A binder for this site had to cover exposed tryptophan and phenylalanine rings and aliphatic side chains, while accommodating the charged residues and backbone polar groups of the loops around them. The target was an MmcQ/YjbR family DNA-binding protein from Opitutae, possibly a single domain of it. All structures and all effects on binding were computed, and none was measured.

Target sequence: MNVSRTSALRPKAVKPEHPLQWLAEPLLDEPTFVLKSWFGGRTLMLRGMHCLFLTTQGEPWQGVLACTFHEHQASLRAEIPALVQHPILRKWLYLPETSEFFERDAKHLVQLVKDRDPRLGIPPSPKKKRAAKKVRFGDKL

Starting minibinder, 67 residues: SNANMSFMEALQLAIRRVEKYRPEVDKMTLAQTDRFLRRFLRRKGISEKKIQRVVNMVLLRLFVPAQ

A model of the two together, with the target as the first chain:
Amino acid sequence: MNVSRTSALRPKAVKPEHPLQWLAEPLLDEPTFVLKSWFGGRTLMLRGMHCLFLTTQGEPWQGVLACTFHEHQASLRAEIPALVQHPILRKWLYLPETSEFFERDAKHLVQLVKDRDPRLGIPPSPKKKRAAKKVRFGDKL
Amino acid sequence: SNANMSFMEALQLAIRRVEKYRPEVDKMTLAQTDRFLRRFLRRKGISEKKIQRVVNMVLLRLFVPAQ
Repeated sequence: MNVSRTSALRPKAVKPEHPLQWLAEPLLDEPTFVLKSWFGGRTLMLRGMHCLFLTTQGEPWQGVLACTFHEHQASLRAEIPALVQHPILRKWLYLPETSEFFERDAKHLVQLVKDRDPRLGIPPSPKKKRAAKKVRFGDKL
Repeated sequence: SNANMSFMEALQLAIRRVEKYRPEVDKMTLAQTDRFLRRFLRRKGISEKKIQRVVNMVLLRLFVPAQ
């Protein structure tokens, strides 16, 4: 049994680790923390809120997304200048993996999540989640 | 056929399709939206791997709150 998954991660299914999954390590001891697959990437959730998103492999915009609202973009960008508005998900900020201080800035975002910074975190969509639960993926299609 | 369509082109096409039918899409479940987009992109001749990546991005975009 040569699975490389560690006790710090609690996977429900056997999937390859995301290359940036190490960013979640400071959050693993948080009682409300959840790491899960979400739209081909990984969502880092705290207190039921999507806080950061580790991007899907193979897309032009590799890195970390800060899950936020338009009203917080200016202050977050002032604090972490490498953040830019995501060109497709325009309400979120994007930290490019190619940015000069990516590791430092990504860890900064993780610390903001750990500190429960109110600028990070969006609720899950109740309508889409509720309908998906009623029609199980793969069962009814 | 659009077999050579780039990821960005296919993504823009899917986004425009969603916005054209936004009232209908807003009433759809996640599974229905997924099927709606895949049917459209397959009709355009886009590869299954590219379709999967485009649909993931569009579905994520639909989850981003409007507020």

In the starting model, Phe7, Met8 and Leu11 of binder helix 1 lay against target Trp61. Helix 3 ran across target Trp38, Phe39, Phe53, Ile88, Leu89, Lys91 and Trp92, and Leu30 of helix 2 also reached target Phe39. Each design below was made from the running best and compared with it. Edits always refer to binder residues.

The first design combined Ile15→Met, Asn56→Val and Ala66→Leu, and was predicted to be severely damaging. Ile15 had only grazed target Ile88, Asn56 had rested on target Phe39, and the backbone of Ala66 had hydrogen-bonded to target Lys91. Valine's β-branch suits helices poorly and leucine needs more room than alanine, but the variant could not be placed reliably, so the cause remained open.

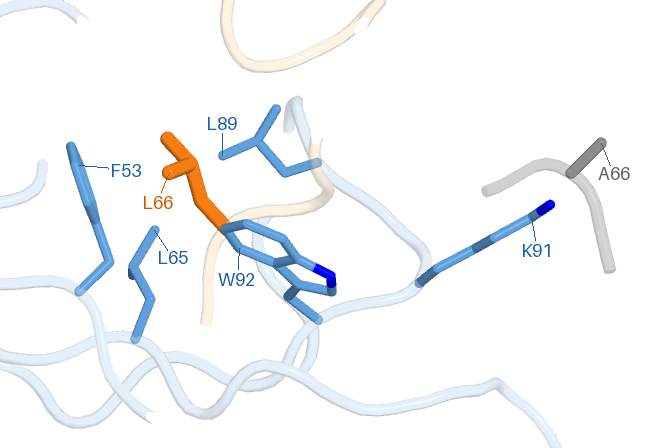
Ala66→Leu, overlaid on the earlier pose near target Leu89, Lys91 and Trp92, with the old side chain gray, the new one orange and target residues blue. Each close-up shows one of several predicted models, with close polar atoms joined by dashes; some don't hold up in repeat predictions, and the text doesn't count them.

Leu59→Val, Arg61→Tyr and Phe63→Leu together were also predicted to be highly damaging, leaving no dependable binding mode. Leu59 and Phe63 had shared target Phe39, and Phe63 had also met target Trp38 and Ser125. Arg61 had hydrogen-bonded to the backbone of target Ile88. Smaller side chains may have left the aromatic patch poorly covered, and tyrosine may not have replaced arginine's bond.

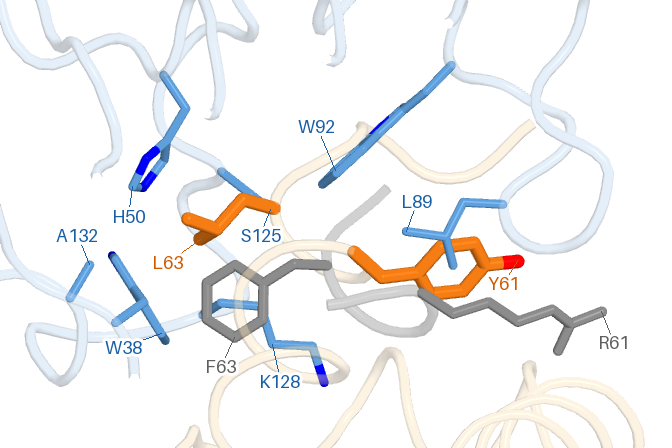
Phe63→Leu and Arg61→Tyr, with target Trp38, His50, Leu89 and Trp92.

Heavy damage was predicted for Thr33→Gln, Met57→Phe and Gln67→Ile. Thr33 and Gln67 had little contact with the target, whereas Met57 had fitted against target Trp61, Ile88 and Leu89. A rigid ring might not fit where flexible methionine did, although no trustworthy complex emerged to show this.

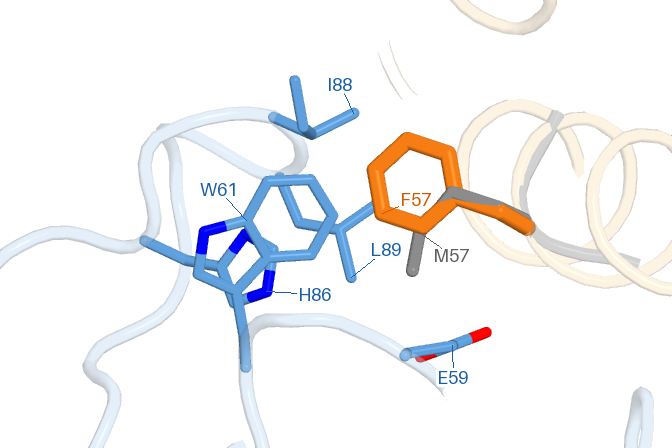
Met57→Phe, overlaid on the earlier pose beside target Trp61, Ile88 and Leu89.

The next design carried Phe7→Tyr, Leu60→Ile and Arg61→Asn, a set predicted to be severely damaging. Phe7 had lain on target Pro60 and Trp61, and Leu60 had nestled among target Trp38, Phe39, Phe53, Leu89 and Trp92. Isoleucine keeps leucine's volume but changes its shape, and asparagine lacks arginine's reach toward target Ile88. Either could have contributed to the loss of a well-defined pose.

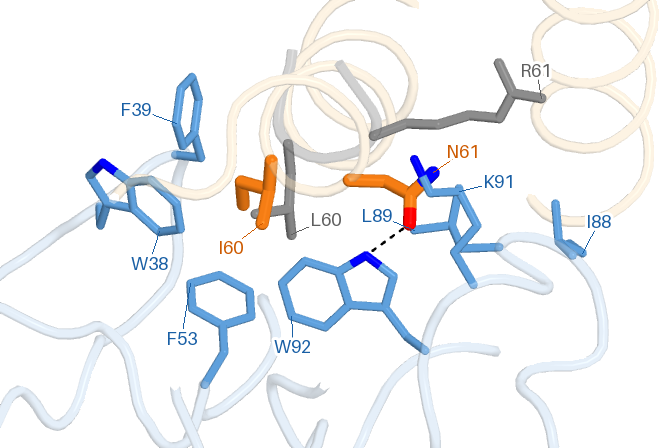
Leu60→Ile and Arg61→Asn, with target Trp38, Phe39, Ile88, Leu89 and Trp92.

With Ala31→Ile, Leu60→Phe and Gln67→Ala, the predicted effect was again very damaging, and the binder's placement was uncertain. Ala31 had no persistent target contact and Gln67 only brushed the surface. Suspicion therefore fell on position 60, where hydrophobicity alone may not have sufficed.

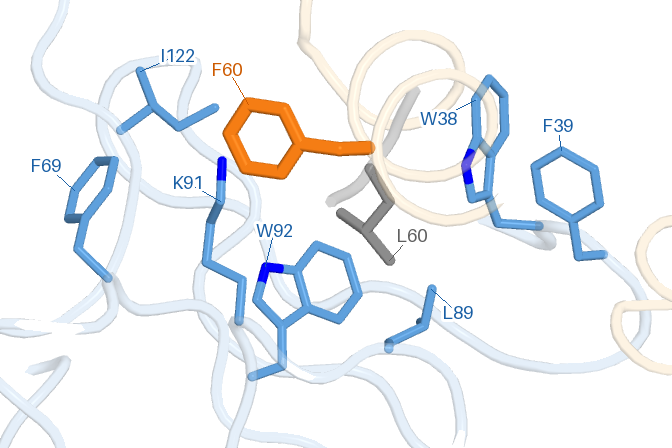
Leu60→Phe among target Trp38, Phe39, Leu89 and Trp92.

Asn56→Ala, Leu60→Lys and Val64→Ile were jointly predicted to be damaging, with no reliable pose. These edits shortened the side chain on target Phe39, put a charge at the position facing the hydrophobic cluster, and enlarged the residue against target Lys91 and Trp92. Burying an amine is usually costly, but its share of the effect could not be separated.

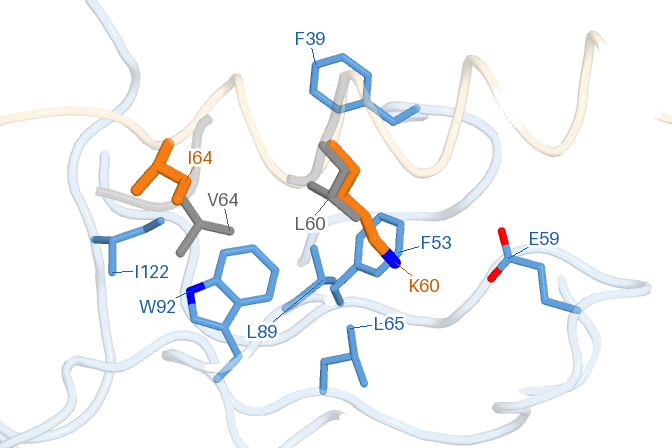
Leu60→Lys and Val64→Ile, overlaid on the earlier pose near target Phe39, Phe53, Leu89 and Trp92.

The design with Glu24→Leu, Arg53→Lys and Ala66→Ser was predicted to be advantageous. Lys53 settled against target Gly58, in a loop that arginine had only skimmed. Ser66 lacked the backbone hydrogen bond from Ala66 to target Lys91, but in the shifted pose binder Pro65 made one instead. Position 24 stayed clear of the target. The contacts did not single out a responsible edit, and all three passed into the new running best.

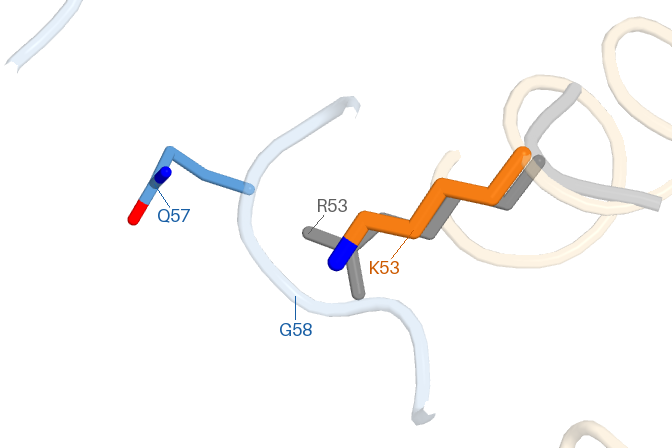
Arg53→Lys beside target Gln57 and Gly58.

Phe7→Tyr, Leu30→Arg and Lys53→Arg proved damaging in the prediction. Arg53 added a hydrogen bond to the backbone of target Gly58, and Arg30 still lay on target Phe39. Tyr7 kept target Pro60 and Trp61 but lost target Glu59. As the pose moved, binder Leu60 parted from target Trp92 and binder Gln67 from target Lys91, while binder Pro65 gained target Pro124. Looser central packing may have outweighed the new bond.

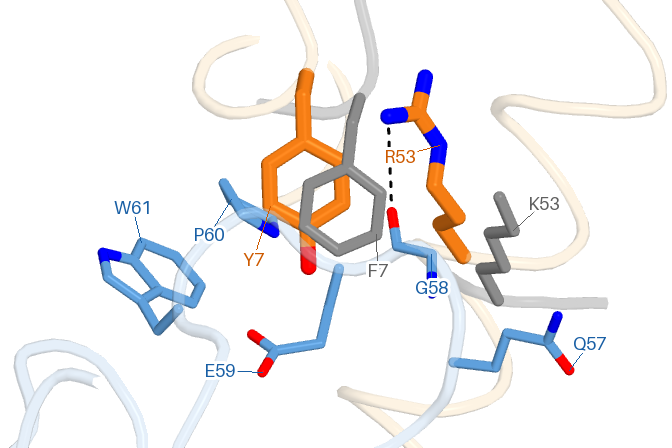
Phe7→Tyr and Lys53→Arg, with target Gly58, Glu59, Pro60 and Trp61.

The combination of Met8→Arg, Leu11→Ile and Leu59→Lys was predicted to be tolerated, with no clear change, and was not carried forward. Arg8 remained on target Trp61, Ile11 on target Trp61 and Ile88, and Lys59 on target Phe39. Arginine and lysine can lay their methylene groups on a ring while their charges stay in water, which probably suited these positions.

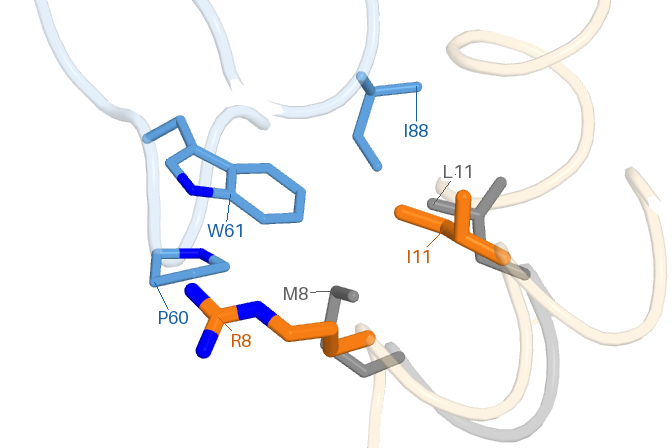
Leu11→Ile and Met8→Arg, with target Pro60, Trp61 and Ile88.

For Lys53→Glu, Leu60→Ala and Phe63→Ile, the prediction was a damaging effect. Ala60 retained only a faint contact with target Leu89, and the binder adopted a different pose. Ile63 now met target Phe53, Leu89 and Trp92, former partners of Leu60, with a backbone hydrogen bond to target Trp38. Glu53 left target Gly58 for a salt bridge with target Arg90. The rearrangement apparently failed to compensate for the two smaller side chains.

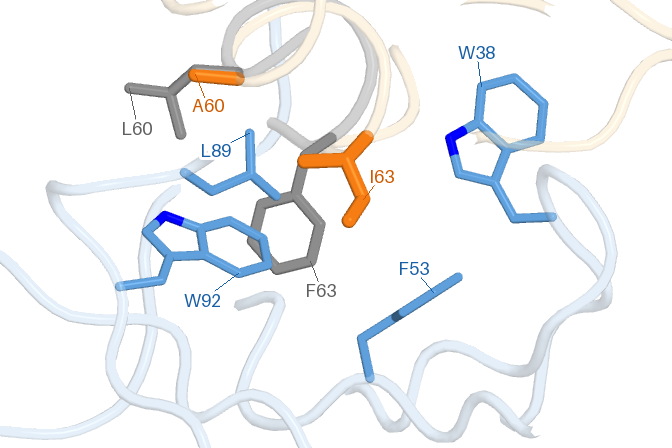
Phe63→Ile and Leu60→Ala, with the old binder overlaid on the new pose beside target Trp38, Phe53, Leu89 and Trp92.

Leu30→Ala, Asp34→Glu and Arg61→Met were predicted to be strongly damaging, and no credible complex was obtained. Leu30 had covered part of target Phe39, which alanine might not reach, and Asp34 had no lasting target contact. Arg61 had by then been resting on target Ile88 and Leu89. Methionine could in principle do the same, so the contacts explained little there.

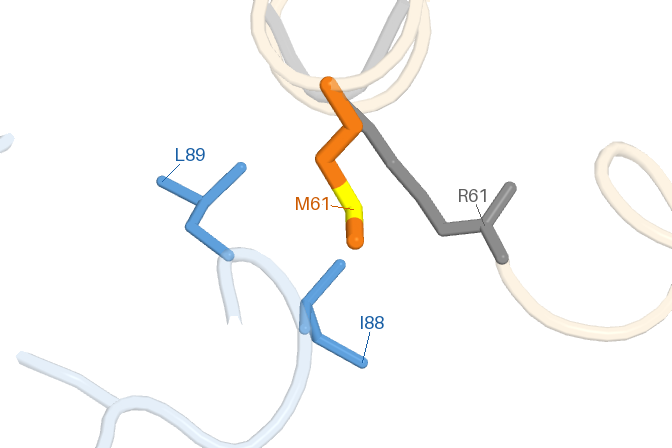
Arg61→Met, overlaid on the earlier pose next to target Ile88 and Leu89.

Another design introduced Phe7→Leu, Leu30→Met and Phe63→Lys, with a severely damaging predicted result and no settled pose. Leu30→Met was a conservative edit beside target Phe39. The others removed the rings that had lain on target Pro60 and Trp61 and on target Trp38, Phe39 and His50, plausibly costing broad nonpolar contact at both ends of the site.

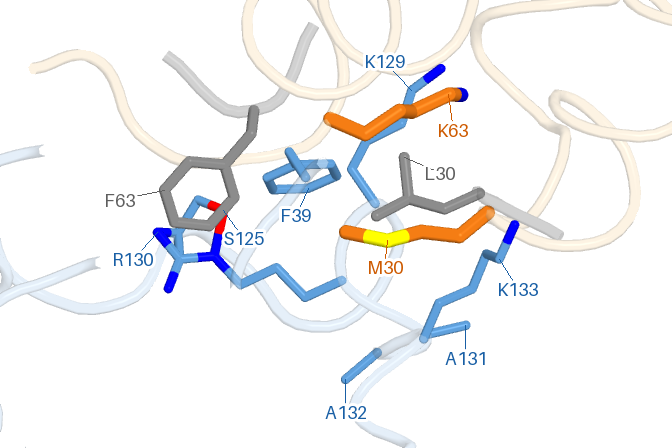
Phe63→Lys and Leu30→Met, overlaid on the earlier pose near target Phe39, Ser125 and Ala131.

Lys53→Arg, Leu59→Met and Pro65→Ile were together predicted to be highly advantageous. Arg53 hydrogen-bonded to the backbone of target Gly58 and formed a salt bridge with target Glu59, a dual role that suits a guanidinium group. Met59 stayed on target Phe39. Ile65 kept the backbone hydrogen bond to target Lys91, and removing proline may have relaxed the end of helix 3.

The pose shifted, bringing binder Ile15 onto target Ile88 and binder Phe63 onto target Trp92 and Ile122. Binder Leu30 and Phe63 left target Phe39, and binder Gln67 left target Lys91. Arg53 had also been present in the starting design and in a damaging one, so it could not be credited alone. This design became the running best.

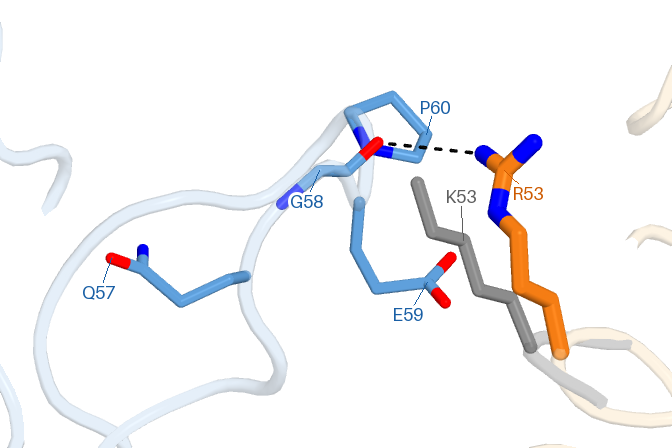
Lys53→Arg, with target Gln57, Gly58, Glu59 and Pro60.

Asn56→Val, Leu60→Ile and Val64→Ile were predicted to be severely damaging, leaving the pose unresolved. Asn56 had touched target Phe39 and Leu60 the hydrophobic cluster. Val64 had lain against target Leu89, Lys91 and Trp92, with a backbone hydrogen bond to Lys91. All the replacements were hydrophobic, which suggested that this face of helix 3 depended on precise shape.

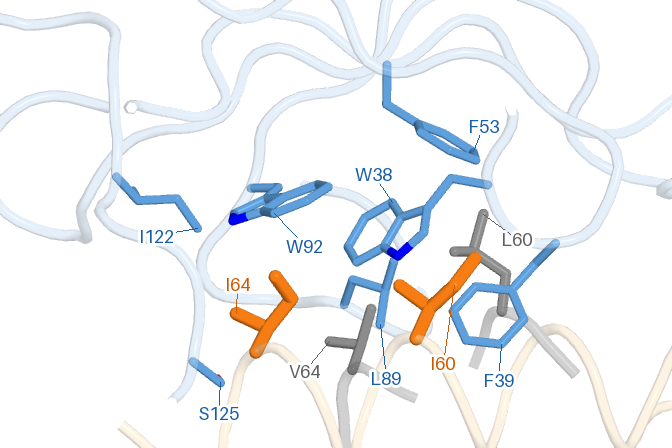
Leu60→Ile and Val64→Ile, with target Trp38, Phe39, Phe53, Leu89 and Trp92.

A large, damaging effect was predicted for Leu60→Tyr, Ile65→Val and Gln67→Ser. The binder docked differently, with Tyr60 on target Lys91 and Trp92 and away from target Trp38, Phe39, Phe53 and Leu89. Val65 lost the backbone bond to target Lys91, and Ser67 moved onto target Trp38. The phenol probably could not reproduce leucine's fit.

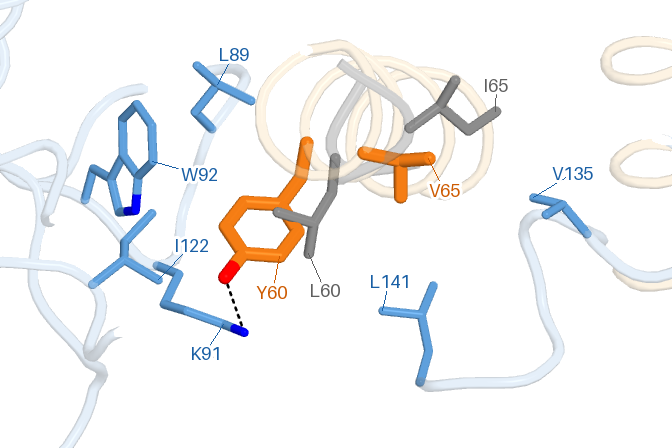
Leu60→Tyr and Ile65→Val, with the old binder overlaid on the new pose near target Leu89, Lys91 and Trp92.

Phe7→Tyr, Ile65→Arg and Ser66→Ala were predicted to be tolerated, leaving the outcome essentially unchanged, and were not kept. Tyr7 hydrogen-bonded to target Glu59 while staying on target Pro60 and Trp61. Arg65 preserved the backbone bond to target Lys91, and Ala66 reached target Pro126. These gains may have been offset as the pose shifted, since binder Phe63 lost target His50 and Trp92, and binder Val64 lost target Leu89.

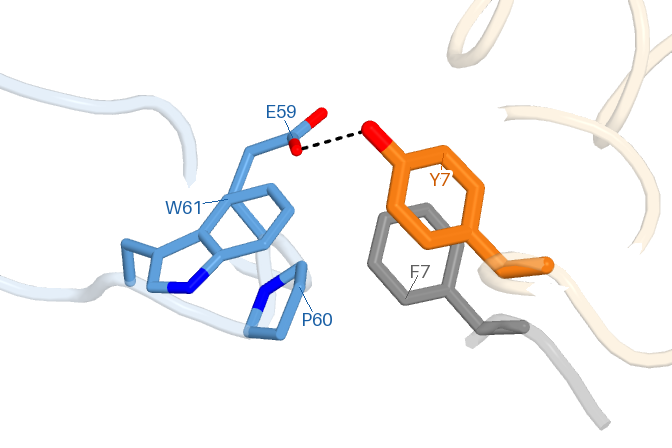
Phe7→Tyr, with target Glu59, Pro60 and Trp61.

The best design overall was the one produced by Lys53→Arg, Leu59→Met and Pro65→Ile. With arginine restored at position 53, it differed from the start by Glu24→Leu, Leu59→Met, Pro65→Ile and Ala66→Ser. These edits were together predicted to be highly advantageous, and the interface was modelled with confidence.

Final sequence: SNANMSFMEALQLAIRRVEKYRPLVDKMTLAQTDRFLRRFLRRKGISEKKIQRVVNMVMLRLFVISQ

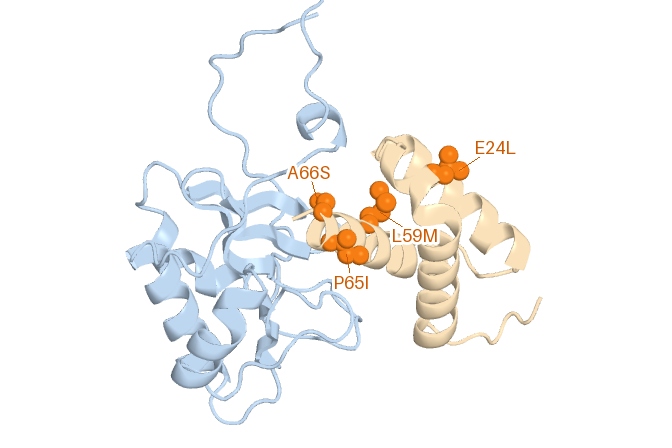
The whole final complex, with the target pale blue, the binder pale orange and side chains differing from the start as orange spheres.

For this target, the predictions favored a closely fitted nonpolar face on binder helix 3. They favored leucine at position 60 against target Trp38, Phe39, Phe53, Leu89 and Trp92, phenylalanine at 63 against target Trp38 and Trp92, methionine at 57 near target Trp61, and valine at 64 beside target Lys91. On helix 1, they favored an aromatic ring at 7 and an aliphatic residue at 11 over target Trp61. At the edges, the best design paired Arg53 with target Gly58 and Glu59 and bonded its backbone at 64 and 65 to target Lys91, while binder positions 8, 59 and 65 accepted long, positively charged side chains.

The predictions disfavored smaller, larger, β-branched or charged replacements for binder Leu60, and loss of the ring at 63. Every design that replaced binder Asn56, Met57, Arg61 or Val64 was also predicted to be damaging. Because edits were always made in groups, these preferences remained inferences.